Engineer: The target is a peptidyl-prolyl cis-trans isomerase: MRSFITLLCSLTALTFSACQSSSQSTKSAAEPKESSSQVEAPIVTDIDIALYTSAGVIEAKLYASKTPVTVANFLNLAQRGYYNGLRFHRVIPDFMIQGGDPYGTGAGGPGYRFEDEFHPALRHNRAGIFSMANAGPGTNGSQFFITHKATSWLDQRHSVFGEVTKGQSVVNKIRQGATIERIEILDSTDALFAQQARRIAAWNRVLVANGY

The starting nanobody, numbered sequentially rather than by an antibody scheme, is: EVQLQASGGGLVQAGGSLRLSCAASGRTSDILTVAWFRQAPGKEREFVTAIELRVDRTSYTDSVKGRFTISRDNAKNTVYLEMNSLKPEDTAVYYCATTLVIRSGSVPSEEAYNYWGQGTQVTVSS

Predicted starting complex, target first:
């Protein structure tokens, strides 16, 4: 109960209200009731996607509520078409599929790097985990992988940011060279992108400079 | 936990050959990539070569291409570095390292390798 109230917000809209209408009472002192306004930041909730591949459709939930920086990066790249036409350039049977490199070689990325985002509830503990590839601490870019099975030795080394909700069979049959055709975002990104707006602006400056 | 033992170093004349071994023990099935690094006196440690075990993909730094060959023996959980046409510039302590990370970016950096062996000295005399 009290935990829900730890967040303090201020809202100009309160005006909202009222105005008007009703009128009536409002003109009288409608009571600038709120001696102090709180604006509550919008709650960031997890975001469903459909990943369309040459082998079929993978549906996933991305954990924006737990790893918002990583999910914002992935979804910003997706909405800009960055992943469209890219290949799963590295597939290791009974382990994982890896994609998201604009060069298709493992050497590419978006031109920027960002910090790891580890959450205690998010682990490589089953098939269908979405996680970031990297070149060591704090080197996340655009490359990601989806697991075929639990890969728990990767915990605290790779940022888990989502899970397959449907289509693990598609993940399991993808072979090297299969393509990401497009990514459909099934929920609103407004709260997430507002929360991460400064990062997204900085990233987009780099992406534009590099022709994305 | 993975442990690595590098061995096979020694003194050799220029033009000679050596074979280094990197024997792995512990959770060897989780190893994704084995690499060799070297550190010459007074220099920073540098990448030499790597093999990605699940797909047998190899890479080499330019100064060793055509002279060094990385290979593996899965039955012995051992990776080898065959060094031919050795030059005094190859004098260094050689380290093997493994990574369990899913790599991105360009050439593998030291930060991508979780487990490191003790070094083995290679000295190439003129």
């Amino acid at each position: 109960m009290r935990s829900f109230i730890t967040l303090l917000c201020s809202l100009t809209a309160l005006t909202f209200s009222a105005c008007q209408s009703s009128s009536q009472s409002t003109k009288s002192a409608a009571e600038p009731k709120e001696s102090s306004s709180q604006v509550e930041a919008p709650i960031v909730t997890d975001i469903d996607i459909a990943l369309y591949t040459s082998a079929g459709v993978i549906e996933a939930k991305l954990y924006a509520s737990k790893t918002p920086v990583t999910v914002a990066n992935f979804l910003n790249l997706a909405q800009r078409g960055y992943y469209n036409g890219l290949r799963f350039h590295r597939v290791i049977p009974d382990f994982m599929i890896q994609g998201g490199d604009p060069y298709g070689t493992g050497a590419g990325g978006p031109g920027y790097r960002f910090e790891d985002e580890f959450h205690p509830a998010l682990r490589h503990n089953r098939a269908g985990i979405f996680s970031m590839a990297n070149a060591g601490p704090g080197t996340n870019g655009s490359q990601f992988f989806i697991t075929h099975k639990a890969t728990s030795w990767l915990d605290q080394r790779h940022s888990v940011f989502g899970e397959v909700t449907k289509g693990q069979s598609v993940v399991n049959k993808i072979r090297q060279g299969a393509t990401i055709e497009r990514i459909e975002i099934l929920d609103s990104t407004d709260a997430l992108f507002a929360q991460q707006a400064r990062r997204i602006a900085a990233w987009n400056r780099v992406l534009v400079a590099n022709g994305y | 936990e993975v442990q690595l033992q590098a061995s096979g170093g020694g003194l050799v004349q220029a033009g000679g050959s050596l074979r280094l071994s990197c024997a792995a023990s512990g959770r060897t099935s989780d190893i994704l990539t084995v690499a060799w690094f070297r550190q010459a006196p007074g220099k920073e440690r540098e990448f030499v070569t790597a093999i990605e075990l699940r797909v047998d993909r190899t890479s080499y730094t330019d100064s060793v291409k055509g002279r060094f060959t990385i290979s593996r023996d899965n039955a012995k959980n051992t990776v080898y570095l065959e060094m031919n046409s050795l030059k005094p510039e190859d004098t260094a302590v050689y380290y093997c390292a493994t990574t369990l990370v899913i790599r991105s970016g360009s050439v593998p950096s030291e930060e991508a390798y979780n487990y490191w062996g003790q070094g083995t000295q290679v000295t190439v005399s003129s």

Where is the site?

Analyst: It spans the target's strand residues R90, I92, F95, M96 and F145, helical W153 and L154, and loops around G106, N134 and H158. All structures and outcomes here are computed, and none is confirmed by experiment.

Engineer: The first mutant puts L100E and I102T into the binder's CDR3. What do the old residues touch?

Analyst: That is unknown, since the starting design has no reliable placement. The mutant comes out behind in the prediction. It also lacks a placement, so contacts offer no explanation.

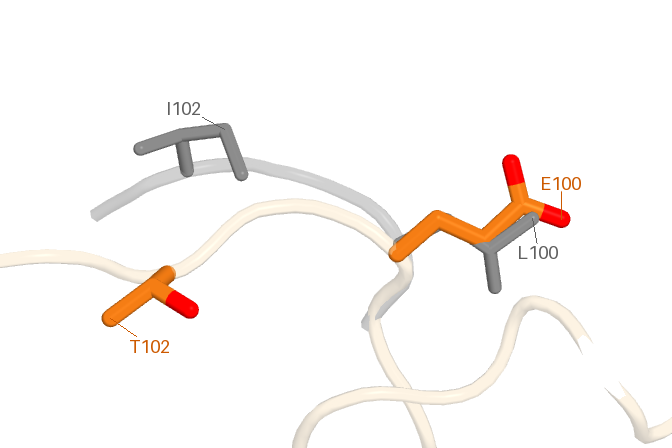
L100E and I102T, with the old binder overlaid on the new pose, show old side chains gray and new ones orange, while target residues, blue elsewhere, are too distant to draw. Only one of the repeated predictions is pictured each time, with dashes for its possible hydrogen bonds; some don't hold up in repeat predictions, and the text doesn't count them.

Engineer: What about V55A, in CDR2 of that unplaced starting design?

Analyst: It is predicted to bind far more tightly and becomes the best design so far. A defined complex appears, with A55 against the target's I92. Perhaps alanine fits where branched valine is too bulky.

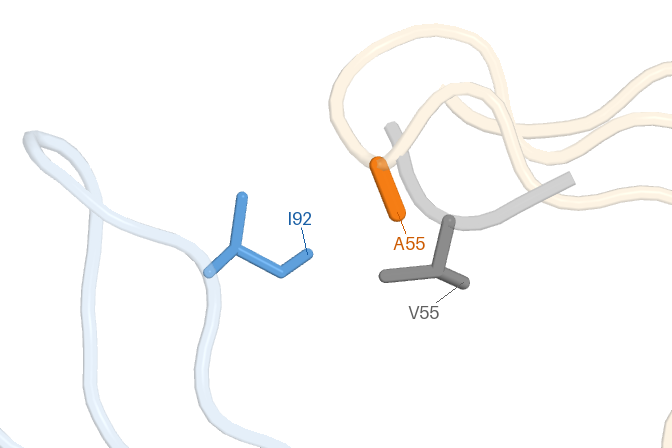
V55A is shown with target I92.

Engineer: Building on that, S104A in CDR3?

Analyst: S104 lies against the target's A133, N134 and Q143, its backbone hydrogen-bonding to the last two. The mutant falls far behind in the prediction and has no dependable pose. Only a hydroxyl is removed, suggesting that this polar spot needs a polar partner.

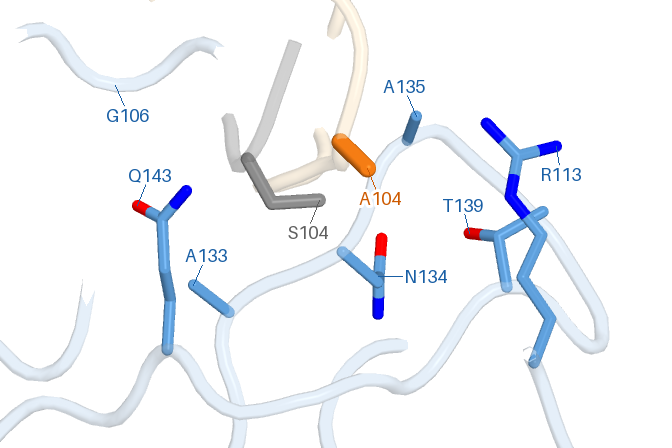
S104A is overlaid on the earlier pose, near target A133, N134 and Q143.

Engineer: And R54I with I102V?

Analyst: In CDR2, R54 touches the target's F95 and W153, while I102 sits among its F95, M96, F145, L154 and H158. The pair comes out ahead in the prediction and is kept. I54 meets I92 and F95; V102 gives up F95 but retains backbone hydrogen bonds to target N134 and H158. Compact hydrophobic side chains plausibly suit these greasy surfaces, though neither replacement can be credited alone.

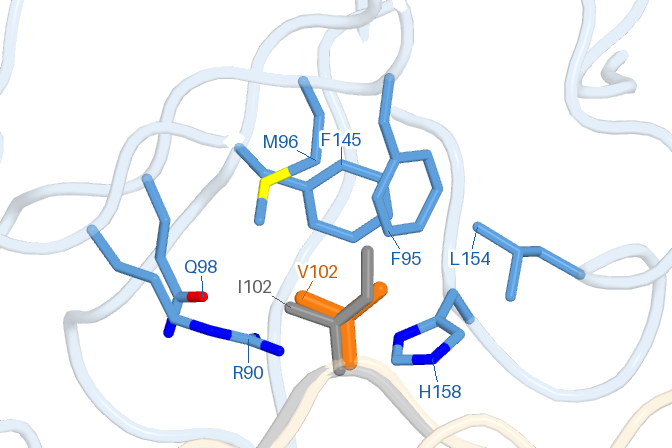
I102V is shown among target F95, M96, F145, L154 and H158.

Engineer: How do G105R and P108A fare in CDR3?

Analyst: G105 only grazes the target's G106, and P108 has no consistent partner. Predicted binding is much tighter, so both carry forward. R105 forms a backbone hydrogen bond with G106 and rests on target A135, despite the like charge of R113 nearby. A108 makes no lasting contact, but binder I54 gains W153, and V101 and S104 add contacts with N134. Either replacement might help seat the loop.

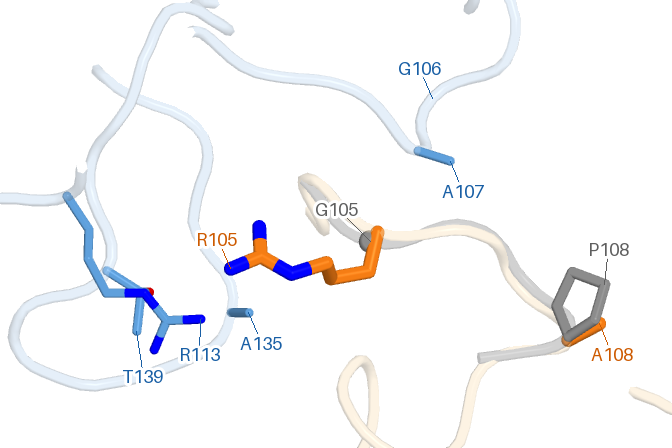
G105R and P108A are shown with target G106, R113 and A135.

Engineer: What does V102L do?

Analyst: V102 occupies the pocket lined by the target's M96, F145, L154 and H158. Leucine puts the design far behind in the prediction, with no trustworthy placement. Its different branching probably fits the pocket poorly, since isoleucine, of equal size, does sit there.

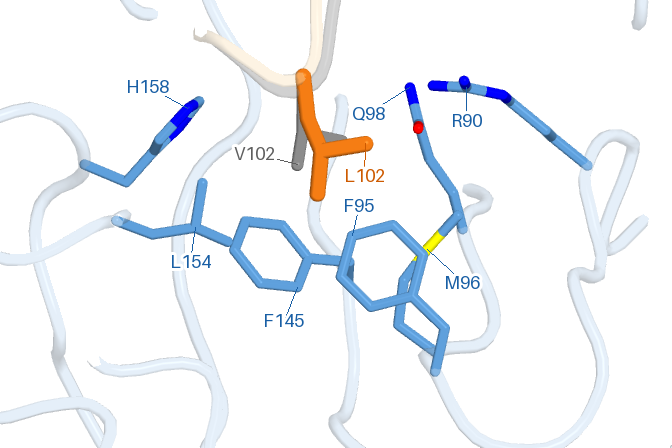
V102L is shown with target M96, F145, L154 and H158.

Engineer: Then L100F with V102I?

Analyst: L100 leans on the target's R157, and V102 is in its pocket. This mutant is predicted to bind more weakly. F100 keeps R157 and I102 adds target F95, but binder V101 loses R157. The added bulk may shift the loop, so an extra contact need not help.

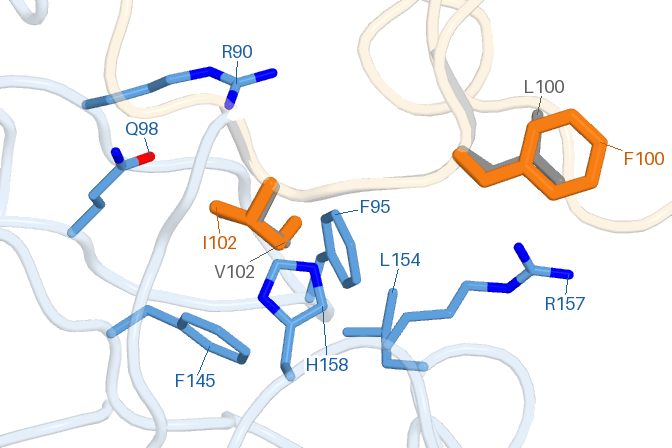
L100F and V102I are shown with target F95, R157 and H158.

Engineer: What about L32F, in CDR1, with R105S?

Analyst: L32 brushes the target's W153 and L154, while R105 engages its G106 and A135. The prediction places this mutant far behind. F32 packs against target F95, W153 and L154, and binder E111 gains a salt bridge to R113. However, S105 loses A135, and binder R57 loses its hydrogen bond to V91. Those losses may outweigh the gains.

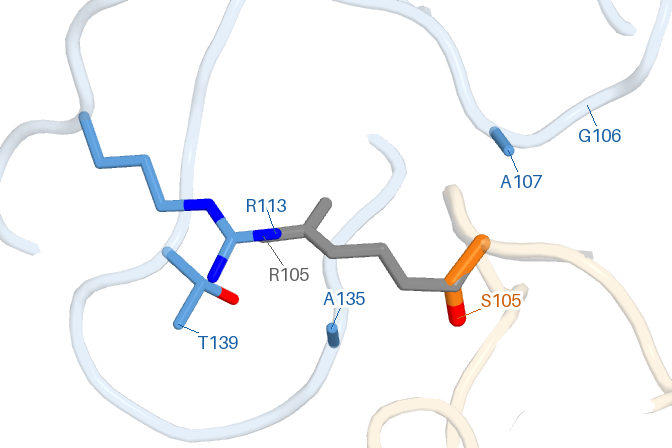
R105S is shown near target G106, R113 and A135.

Engineer: And V101A with S104Y?

Analyst: V101 contacts the target's N134, A135, R157 and H158, and the S104 hydroxyl bonds to the N134 backbone. Much weaker binding is predicted, and no clear pose emerges. Lost packing at 101 or crowding at 104 could be responsible.

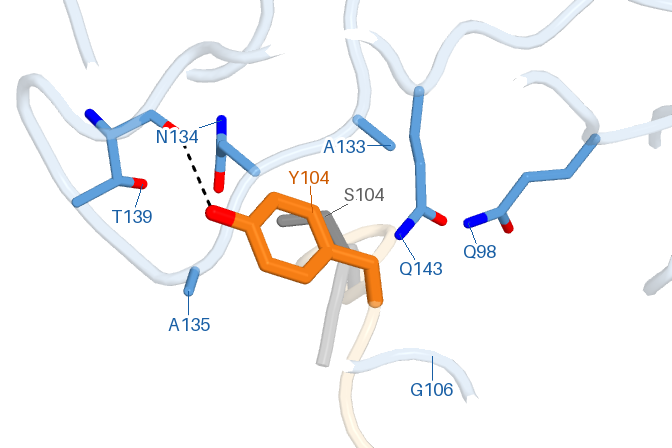
S104Y is shown with target A133, N134 and Q143.

Engineer: Suppose the replacements are R103G and S104G?

Analyst: R103 lies along the target's R90, despite their shared charge, and S104 holds N134. The mutant comes out far behind in the prediction. G103 retains just a backbone bond to target Q98, G104 bonds to A107 instead, and binder V101 and R105 lose packing. Adjacent glycines probably loosen the loop.

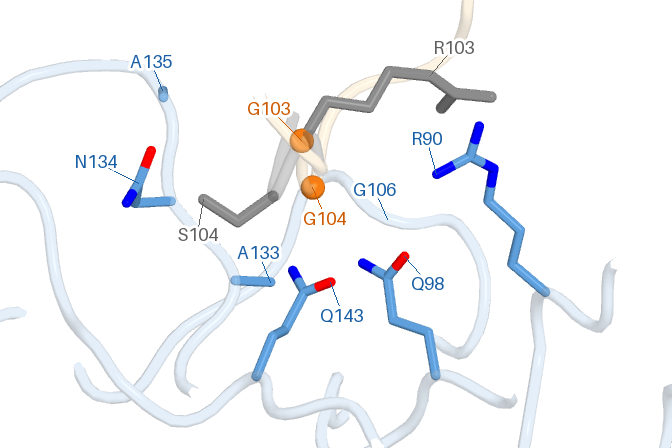
R103G and S104G are shown with target R90, Q98 and N134.

Engineer: How about R57F with S106Y?

Analyst: R57, in CDR2, hydrogen-bonds to the target's V91 backbone, while S106, in CDR3, skims its G106 and A107. Binding is expected to be far weaker. Y106 rests on A107, but F57 finds no steady partner and binder A55 leaves I92. Phenylalanine cannot supply arginine's hydrogen bond, which may unsettle CDR2.

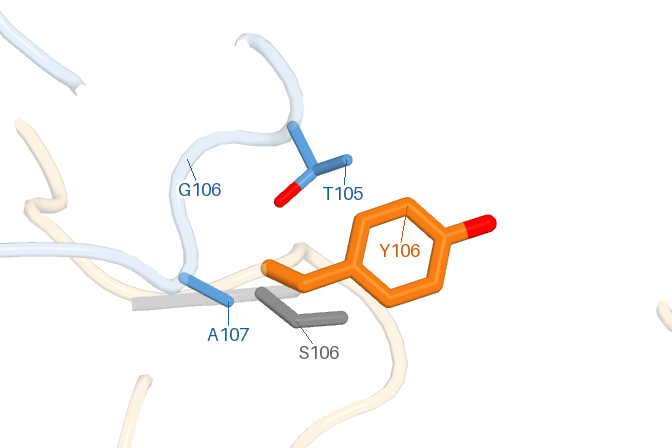
S106Y is shown beside target T105, G106 and A107.

Engineer: What happens with E52I and S104A together?

Analyst: E52, in CDR2, forms a salt bridge with the target's R90, and S104 bonds to N134. The pair lands far behind in the prediction, without a credible pose. S104A is already damaging alone in an earlier design, so the cost of removing the charge is unclear.

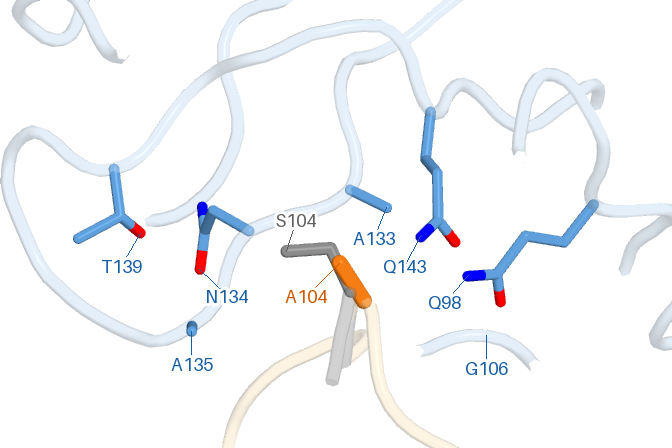
S104A is shown with target A133, N134 and Q143.

Engineer: And S104Y with R105I?

Analyst: The old residues make backbone hydrogen bonds with the target's N134 and G106, respectively. This mutant is predicted to bind much more weakly. Y104 adds hydrogen bonds to target R113 and T139, but I105 loses G106, and binder R57, R103 and N114 each lose a contact. Accommodating the ring may displace other parts of the interface.

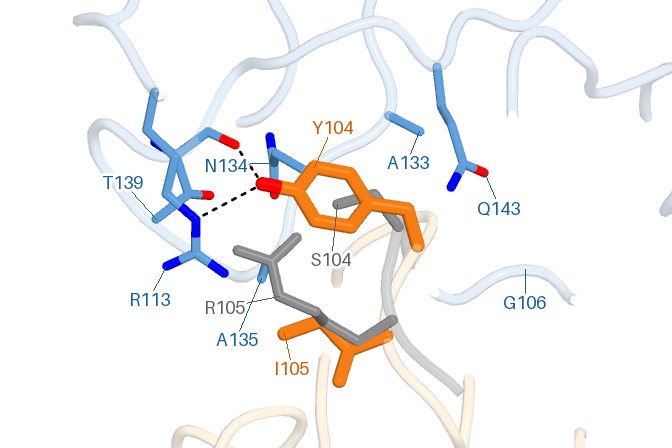
S104Y and R105I are shown with target G106, R113, N134 and T139.

Engineer: What of I54N with S106N?

Analyst: I54 covers the target's F95 and W153, while S106 hardly reaches its G106 and A107. In the prediction, the mutant trails far behind. N106 gains a backbone bond to G106, but N54 loses W153 and binder V101 loses N134. A polar amide likely suits that aromatic patch poorly.

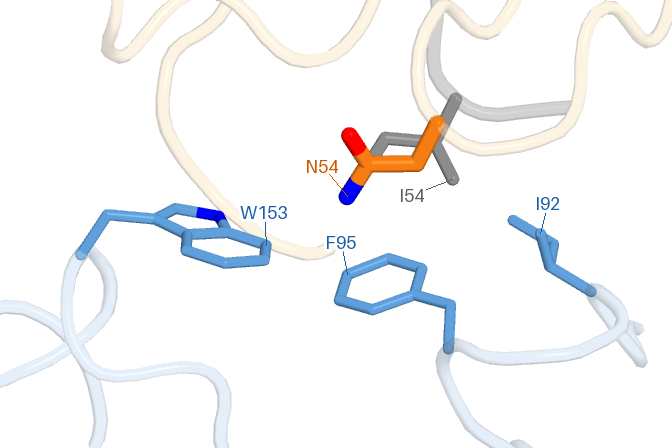
I54N is shown with target I92, F95 and W153.

Engineer: How does L100Y with S104D compare?

Analyst: L100 touches the target's R157, and S104 its A133, N134 and Q143. The prediction is about level, so the best design so far stands. Both new residues preserve that packing, although binder D30 shifts its packing from R157 to W153 and R57 loses V91. Aspartate may be small and polar enough to stand in for serine.

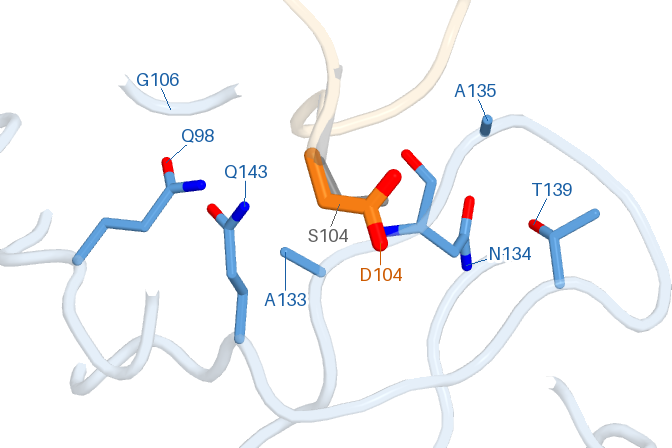
S104D is shown with target A133, N134 and Q143.

Engineer: And E52D alone?

Analyst: E52 pairs with the target's R90. Predicted binding is essentially unchanged, and glutamate stays. D52 makes the same salt bridge, suggesting that either length can deliver the charge.

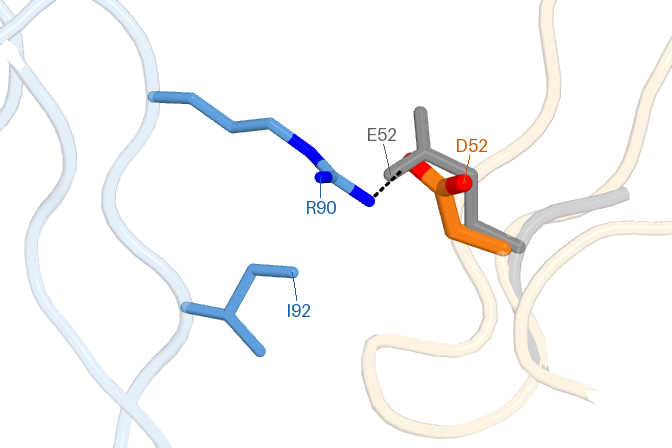
E52D is shown with target R90 and I92.

Engineer: Which design is best overall?

Analyst: The one carrying R54I, V55A, I102V, G105R and P108A, which has a confidently modelled interface and is predicted to bind far more tightly than the start: EVQLQASGGGLVQAGGSLRLSCAASGRTSDILTVAWFRQAPGKEREFVTAIELIADRTSYTDSVKGRFTISRDNAKNTVYLEMNSLKPEDTAVYYCATTLVVRSRSVASEEAYNYWGQGTQVTVSS

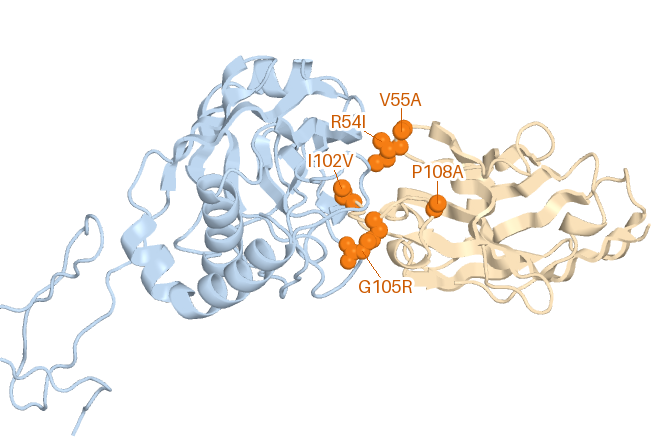
The final complex shows the target pale blue, the binder pale orange and the replaced side chains as orange spheres.

Engineer: So what does this target want from a binder?

Analyst: The predictions favor a CDR3 whose residues 101 to 105 carry the interface, with backbone hydrogen bonds to the target's Q98, G106, N134, Q143 and H158. They favor valine at binder position 102 for the hydrophobic pocket and a small polar residue at 104. V101, R103 and R105 belong to the preferred loop, though their support comes from paired replacements.

In CDR2, they favor alanine at 55 against target I92 and, less certainly, an acid at 52 for R90, a hydrophobic residue at 54 for F95 and W153, and arginine at 57 for the V91 backbone. They disfavor leucine at 102, alanine at 104, and combinations that put glycine or tyrosine at 104 or gain new contacts at the expense of established ones.